# Nanobody variants against phage FluMu protein gp41

The target is phage FluMu protein gp41 from Burkholderiales.

Target sequence: MPNFVGKFKKGMKIGKEVHMDYELREMTTEDMLEAEVEAPLSTPMNYKAAVAARQLVRVGSYEGPFTTGMVRKLHPVDFNELTMVGLDEVAKLGEDSSPSVETD

Starting nanobody, numbered sequentially along the chain: ELQLVESGGGLVQAGGSLTVSCAASGDTSNIVIMGWSRQAPGKERELVAEIDEDDSAYYADTVKGRFTISRDNAKNTLYLQMNSLKPEDTAMYYCAAYTIVNGKQYKHWGQGTQVTVSG

Here is the predicted structure of the unmutated complex.
């Protein structure tokens, strides 16, 4: 399955540079389980950051490793978009991009 | 050139504690992540822990709760505090640093420091 390639609006600082391009692989069950050990589900924003850090394949020319701290430092617009893309496959964005349309 | 020099290894009894350190010198301004890996005889090198510029850390499952990575940015020194040591922690411990220079990523290794856990 192809990775998702996107662009940040404000970017991720890595070292002294801010990078705008990112690439995410599809979330795995192992990503979810490892993220749960790192950040309990009672803190769902921290959990989302931990999952996203595991899904990141590349930001600019930087190919990892990525930490949860790097994701936590994103501007909120970029954080929300990154964690939404990580949960939804690109092919499914149109179906459930507005979860308020459905209850349960 | 970036140089990494480990120290603090030695022989320790099972259940004991040890701290290893890594002094970084030279071109340290481009470091984005530092970490520790280890290699036991006849085994592949494995990641132990990593820490970024904001002290956010990652730990391998085999060391979580027992090891703590930290760094002193003023001294460009990385530490690994190892508690509740087991014989299976016996390995050569290597410091690593990841840098970005002119848009390219590089990985740097130290020469290692031996940790031996008896018992």
């Amino acid at each position: 399955m192809p990775n998702f390639v996107g662009k940040f609006k404000k970017g991720m600082k890595i070292g002294k540079e801010v990078h705008m391009d990112y690439e995410l692989r599809e979330m795995t069950t192992e990503d979810m389980l490892e993220a749960e050990v790192e950040a309990p589900l009672s803190t769902p924003m921290n959990y989302k950051a931990a999952v996203a850090a595991r899904q990141l394949v590349r930001v600019g020319s930087y190919e990892g490793p990525f930490t949860t701290g790097m994701v936590r430092k994103l501007h909120p617009v970029d954080f929300n978009e990154l964690t939404m893309v990580g949960l939804d496959e690109v092919a499914k964005l149109g179906e459930d991009s507005s979860p308020s349309v459905e209850t349960d | 050139e970036l140089q990494l020099v480990e120290s603090g290894g030695g022989l320790v009894q099972a259940g004991g504690s040890l701290t290893v350190s890594c002094a970084a010198s030279g071109d340290t301004s481009n470091i984005v992540i530092m970490g520790w890996s280890r290699q036991a005889p006849g085994k592949e090198r494995e990641l132990v822990a990593e820490i970024d510029e904001d002290d956010s850390a990652y730990y391998a499952d085999t060391v979580k709760g027992r090891f703590t990575i930290s760094r002193d940015n003023a001294k460009n020194t990385l530490y690994l505090q190892m508690n509740s040591l087991k014989p299976e922690d016996t390995a050569m411990y290597y410091c690593a640093a990841y840098t970005i220079v002119n848009g390219k990523q590089y990985k740097h290794w130290g020469q290692g420091t031996q940790v031996t856990v008896s018992g």

All structures and changes in binding described here are computed predictions, not measurements.

## D52S and E53H

Swapping D52S and E53H into CDR2 lowers predicted affinity relative to the starting design, which serves as the initial reference. There, binder Asp52 rests against target Thr67 and hydrogen-bonds to it, while binder Glu53 bonds to the backbone of target Gly15. The variant cannot be placed reliably on the target, and either swap could be responsible.

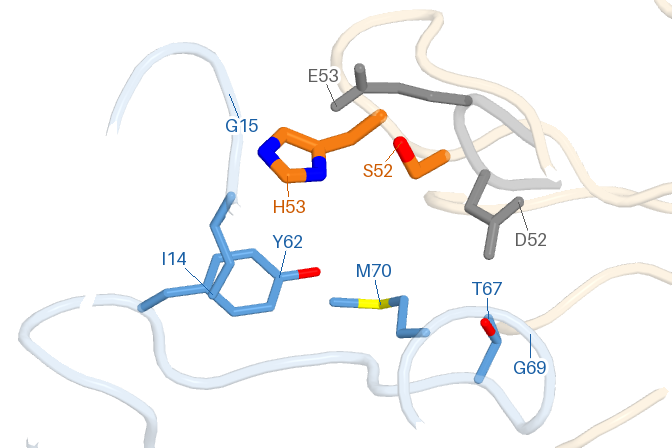
D52S and E53H near target Gly15 and Thr67, with old side chains in gray, new ones in orange and target residues in blue. These views use one predicted model apiece and draw its polar contacts as dashes; the text goes by what most predictions agree on, which may be fewer bonds.

## I33T

Predicted affinity is lower with I33T in CDR1. Binder Ile33 lies against target Pro65 and Met70, both nonpolar. Threonine keeps the branched shape but brings a hydroxyl, which probably suits this patch poorly, although its own contacts are uncertain.

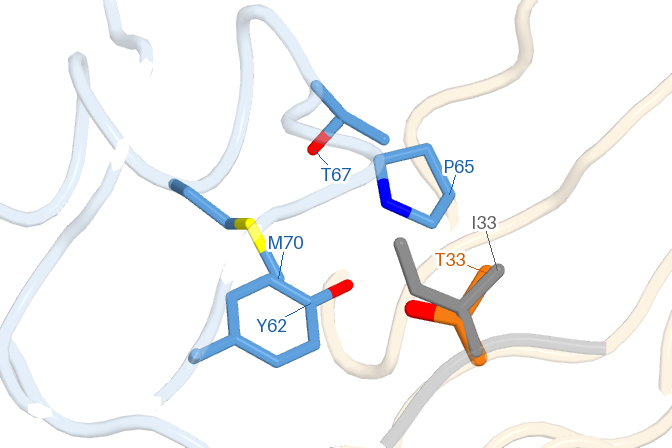
I33T overlaid on the reference pose, beside target Pro65 and Met70.

## V32L and I33L

The pair V32L and I33L gives lower predicted affinity. In the reference, binder Val32 contacts target Ile14 and Tyr62, and its neighbor Ile33 covers target Pro65 and Met70. The variant has no dependable binding geometry. Since leucine is also hydrophobic, shape seems to matter at one or both positions.

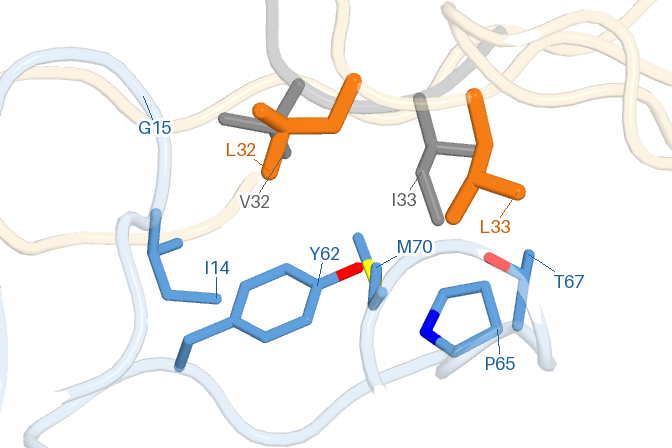
V32L and I33L with target Ile14, Tyr62, Pro65 and Met70.

## E53S and Q105N

With E53S and Q105N, predicted affinity falls. Binder Gln105, in CDR3, lies along target Tyr62 and hydrogen-bonds to the backbone of target Glu63 and Gly64. Asparagine may be too short to do the same, and serine at binder position 53 may miss target Gly15. The modelled complex is too uncertain to check either idea.

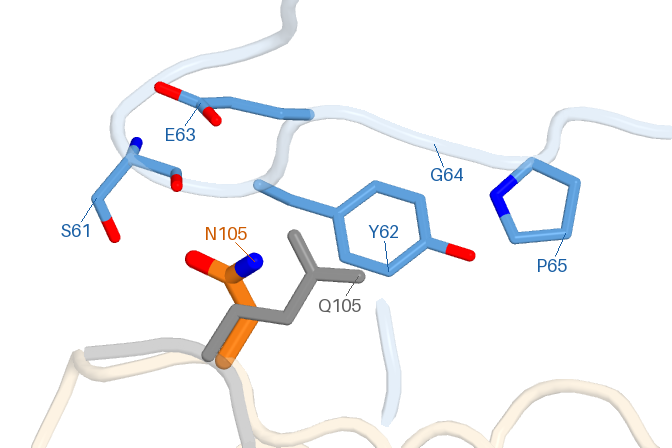
Q105N beside target Tyr62, Glu63 and Gly64.

## I33W

The I33W variant has lower predicted affinity than the reference. Tryptophan offers ample nonpolar surface, but its indole may not fit where isoleucine meets target Pro65 and Met70. Crowding remains an inference, since no trustworthy placement emerges.

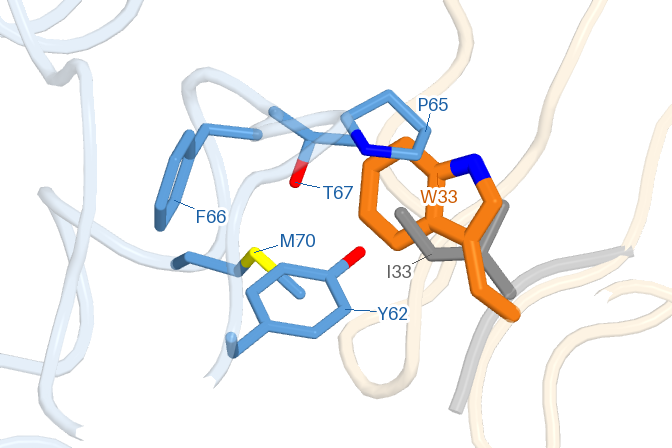
I33W superimposed on the reference pose, near target Pro65 and Met70.

## D52S

On its own, D52S lowers predicted affinity. The binder's position becomes uncertain, so this swap is harmful even without E53H. Serine can hydrogen-bond, but presumably lacks the reach or acceptor strength of the carboxylate that engages target Thr67.

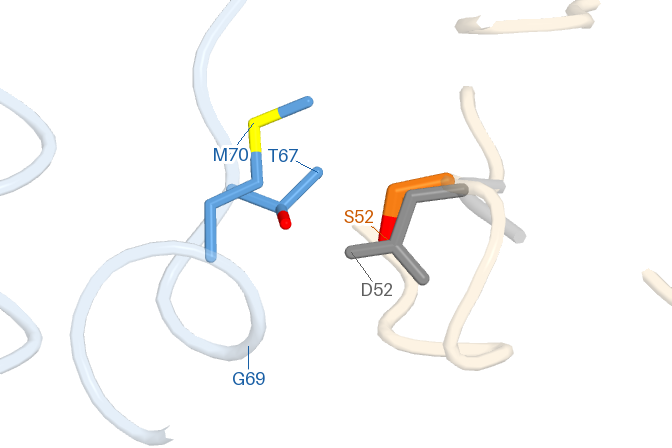
D52S overlaid on the reference pose, with target Thr67, Gly69 and Met70.

## Y98R and K104G

Combining Y98R and K104G in CDR3 reduces predicted affinity. Binder Tyr98 sits against target Pro65, whereas binder Lys104 only grazes target Ser61. Arginine replaces an aromatic face with a flexible, charged chain, and glycine may loosen the loop. The new contacts are unresolved, and the two effects cannot be separated.

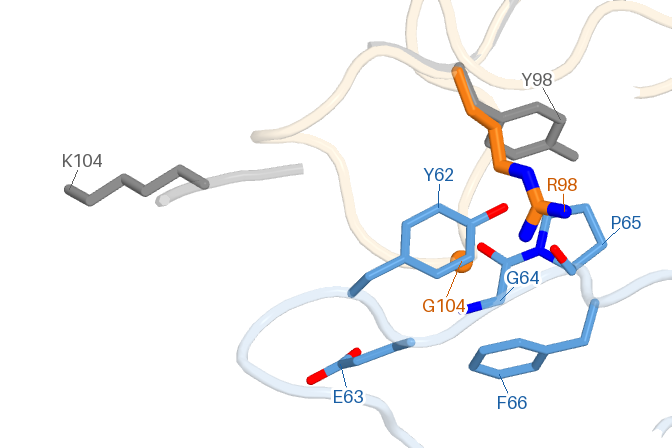
Y98R and K104G laid onto the reference pose, alongside target Tyr62 through Phe66.

## I33V and Q105F

Predicted affinity drops when I33V accompanies Q105F. Valine trims the side chain facing target Pro65 and Met70 but keeps its character. Phenylalanine is the larger chemical change, removing the amide that bonds to the target backbone at Glu63 and Gly64. It is the likelier cause, though the variant neither isolates it nor yields a reliable structure.

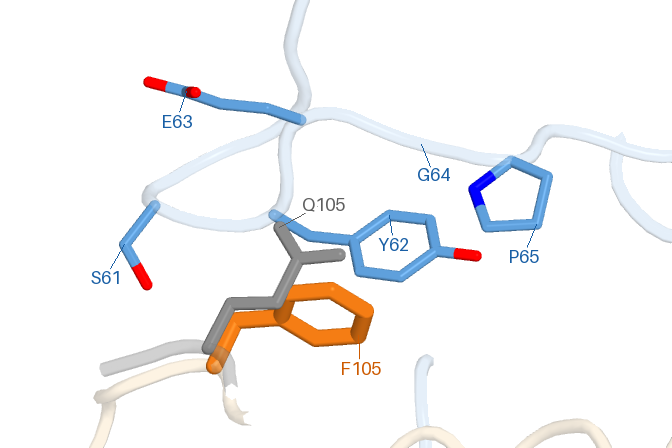
Q105F near target Tyr62, Glu63 and Gly64.

## D52H

The swap D52H leaves predicted affinity lower and the binding mode undefined. Histidine is polar, but bulkier than aspartate and not negatively charged. Together with D52S, this suggests that polarity alone is not enough opposite target Thr67.

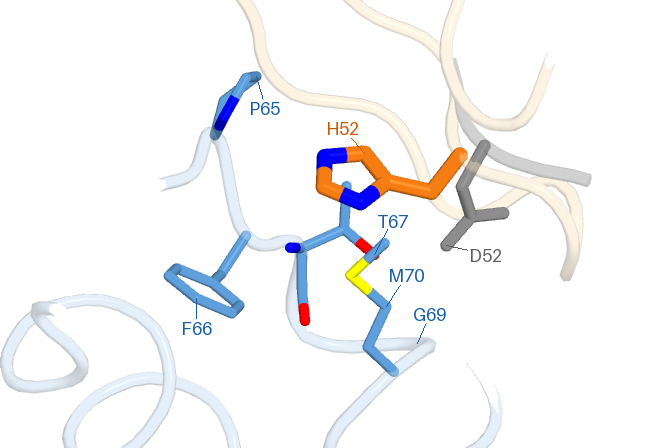
D52H superimposed on the reference pose, near target Thr67 and Met70.

## Y98L

Y98L results in lower predicted affinity. Aromatic rings often stack well on proline, and leucine may be unable to reproduce the fit of binder Tyr98 against target Pro65. Where the leucine would sit is unclear, and the starting design remains the reference.

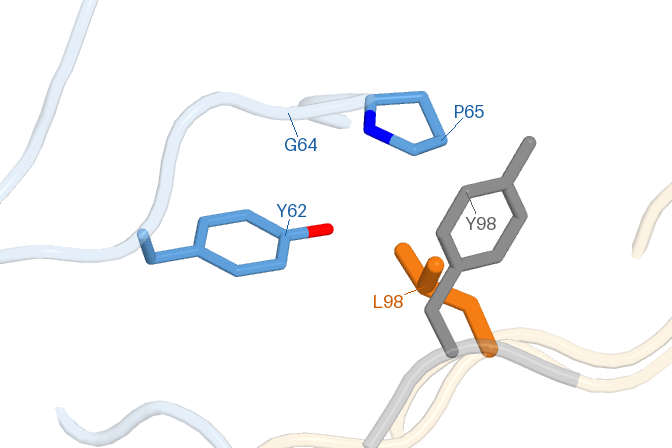
Y98L with target Tyr62, Gly64 and Pro65.

## Y58R and G103S

Together, Y58R and G103S raise predicted affinity, and both are carried into a new reference. Binder Ser103 keeps glycine's backbone hydrogen bond to target Ser61 and also bonds to target Glu17 through its backbone and side chain. Nearby, the backbone of binder Asn102 now bonds to the same glutamate, and binder Ile100 reaches target His19.

Binder position 58 merely trades a glancing contact with target Arg54 for one with Phe66. The network around target Glu17 is therefore the more plausible source of the gain, but neither swap is tested alone.

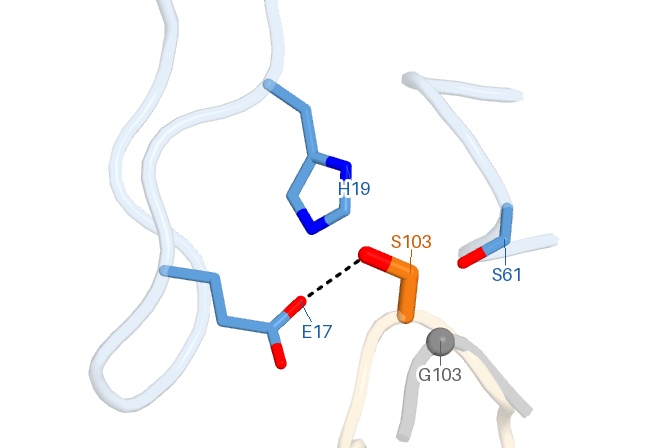
G103S beside target Glu17, His19 and Ser61.

## D52W and Q105N

Against the updated reference, D52W with Q105N gives far lower predicted affinity. A bulky indole replaces the carboxylate at target Thr67, and the amide serving the target backbone at Glu63 and Gly64 is drawn back. No credible complex results, perhaps because separate polar anchors are disturbed at once.

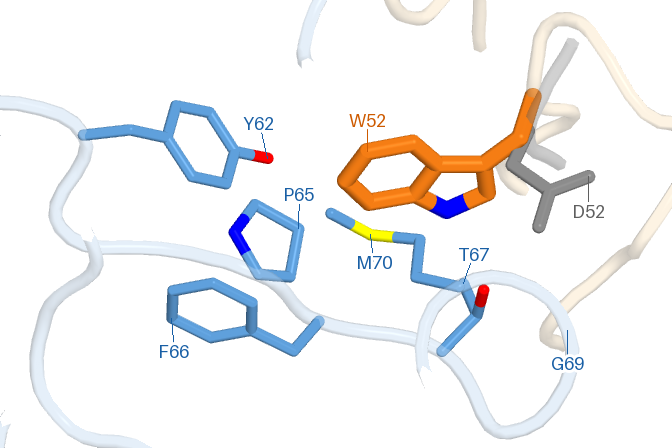
D52W near target Pro65, Thr67 and Met70.

## N102H and Q105N

Predicted affinity is much lower for N102H plus Q105N, and the variant's contacts cannot be assigned. Binder Asn102 engages target Glu17 through its backbone, which histidine could in principle preserve. Suspicion thus falls more on the shortened side chain at binder position 105, although histidine might also reshape the loop.

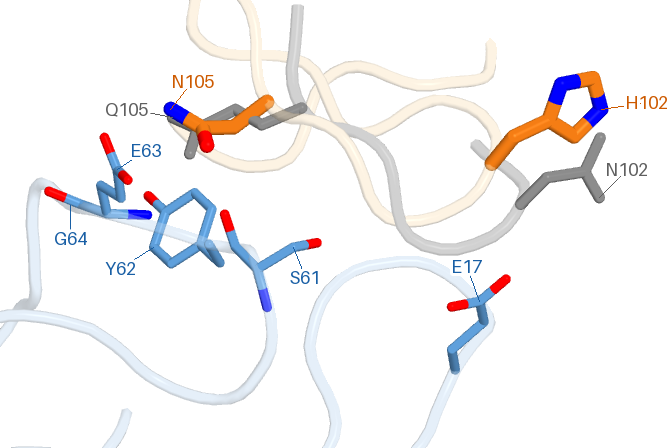
N102H and Q105N with target Glu17, Tyr62, Glu63 and Gly64.

## S103G and Q105F

Pairing S103G with Q105F lowers predicted affinity sharply. The binder gives up the hydroxyl that bonds to target Glu17 and the amide that bonds to target Glu63 and Gly64. The pose is uncertain, and any contact phenylalanine might make with target Tyr62 apparently fails to compensate.

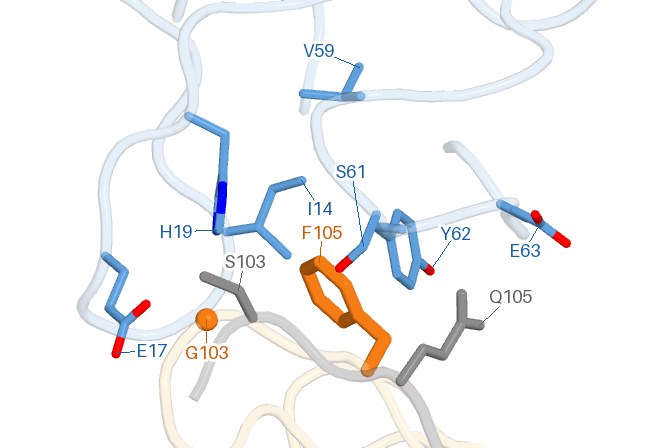
S103G and Q105F near target Glu17, Ser61, Tyr62 and Glu63.

## I100F and Q105F

The variant carrying I100F and Q105F has far lower predicted affinity. In the reference, binder Ile100 nestles among target Ile14, His19 and Tyr62. One swap enlarges this hydrophobic residue, while the other removes the side-chain hydrogen bonding of binder Gln105. Without a dependable pose, this variant cannot show how either ring is accommodated.

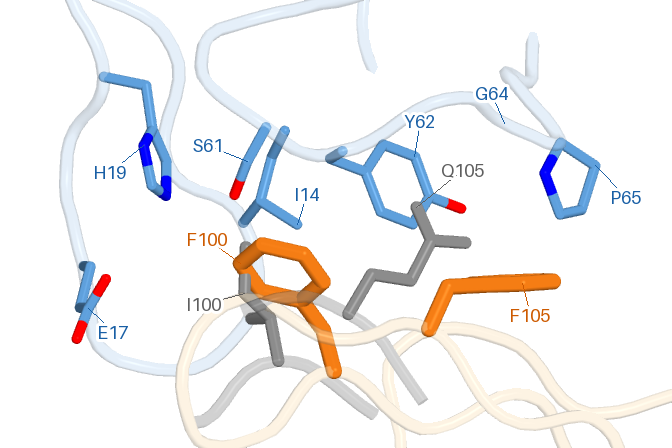
I100F and Q105F with target Ile14, His19, Tyr62 and Gly64.

## I33Y and S103R

A large fall in predicted affinity follows I33Y and S103R. Tyrosine may crowd target Pro65, the partner of binder Ile33 in this reference. Arginine complements the charge of target Glu17 but may be too long to replace serine's close hydrogen bond. Both explanations are tentative, as the variant's placement is unresolved.

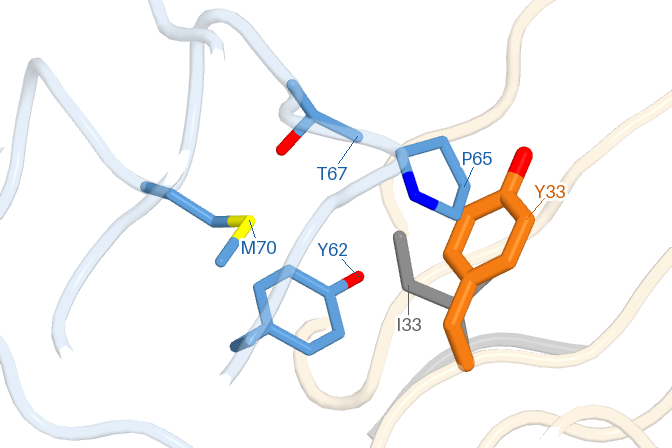
I33Y beside target Tyr62, Pro65 and Met70.

## S29D

With S29D in CDR1, predicted affinity is essentially unchanged, and the reference is kept. Binder Ser29 hydrogen-bonds to target Lys16, whereas aspartate only brushes it and forms no salt bridge despite the opposite charge. This contact appears to contribute little.

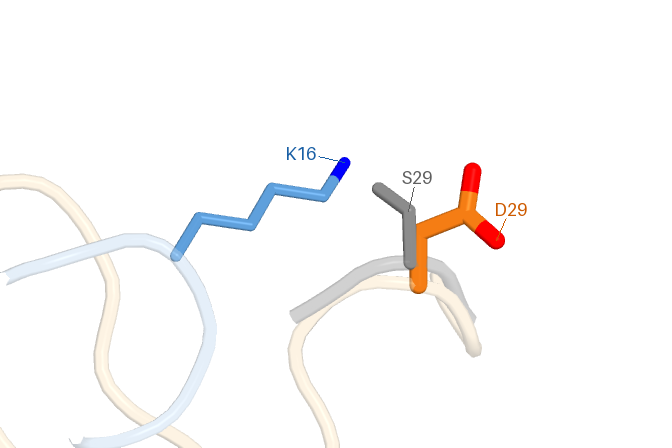
S29D next to target Lys16.

## I33V and D55G

Predicted affinity is higher with I33V and D55G, and this variant becomes the reference. Binder Val33 retains isoleucine's contact with target Pro65, while binder position 55 has no lasting target contact before or after. The contacts do not explain the gain, and neither swap can be credited alone. Valine's acceptability here does point to Q105F as the liability in their earlier pairing.

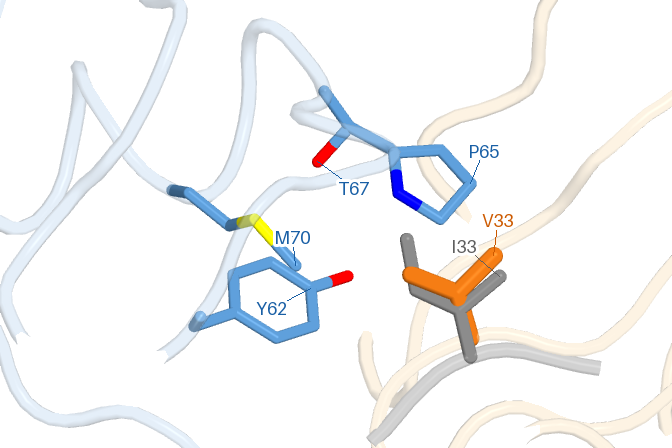
I33V with target Tyr62, Pro65 and Met70.

## I100F

As a single swap, I100F raises predicted affinity and is retained. Binder Phe100 keeps the contacts with target Ile14, His19 and Tyr62 and extends to Glu17 and Ser61, probably filling this site more completely. Binder Ser29 loses its hydrogen bond to target Lys16, consistent with that bond being dispensable. The earlier loss with I100F and Q105F likely reflects Q105F, although the reference differs.

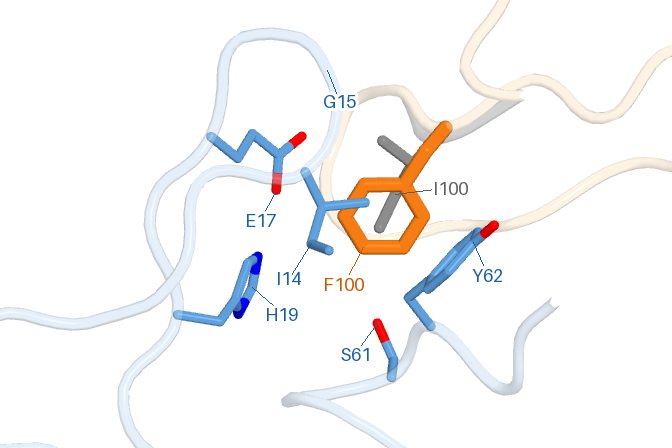
I100F among target Ile14, Glu17, His19, Ser61 and Tyr62.

## I33V, D55G, Y58R, I100F and G103S combined

The best design of the series carries these five swaps. Its interface is confidently modelled, and its predicted affinity is far higher than that of the start.

Final sequence: ELQLVESGGGLVQAGGSLTVSCAASGDTSNIVVMGWSRQAPGKERELVAEIDEDGSARYADTVKGRFTISRDNAKNTLYLQMNSLKPEDTAMYYCAAYTFVNSKQYKHWGQGTQVTVSG

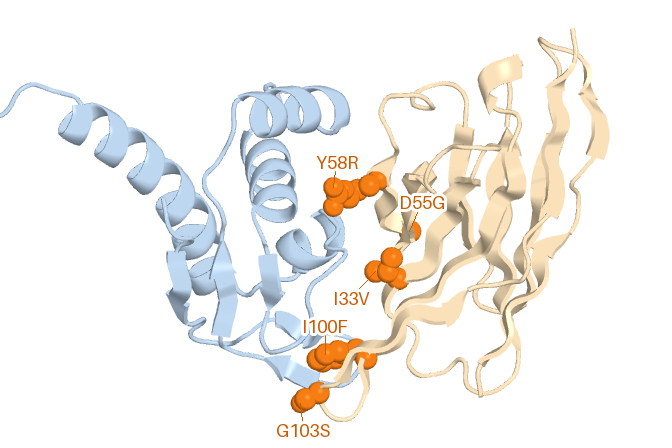
The final complex, with the target in pale blue, the binder in pale orange and side chains that differ from the start as orange spheres.

The predictions favor a binder that covers the target's nonpolar surface with well-matched shapes. Phenylalanine suits binder position 100, among target Ile14, His19 and Tyr62, with binder Val32 sharing that patch. Target Pro65 is best met by tyrosine at binder position 98 and a compact, β-branched hydrophobic residue, valine or isoleucine, at 33.

The favored polar anchors are binder Asp52 at target Thr67, binder Gln105 along the target backbone at Glu63 and Gly64, and binder Ser103 at target Glu17. Evidence for the last two comes only from paired swaps, although every variant replacing Gln105 has lower predicted affinity.

On the binder, the predictions argue against polar or bulky residues at 33, serine or histidine at 52, loss of the aromatic ring at 98, and a shortened or missing amide at 105.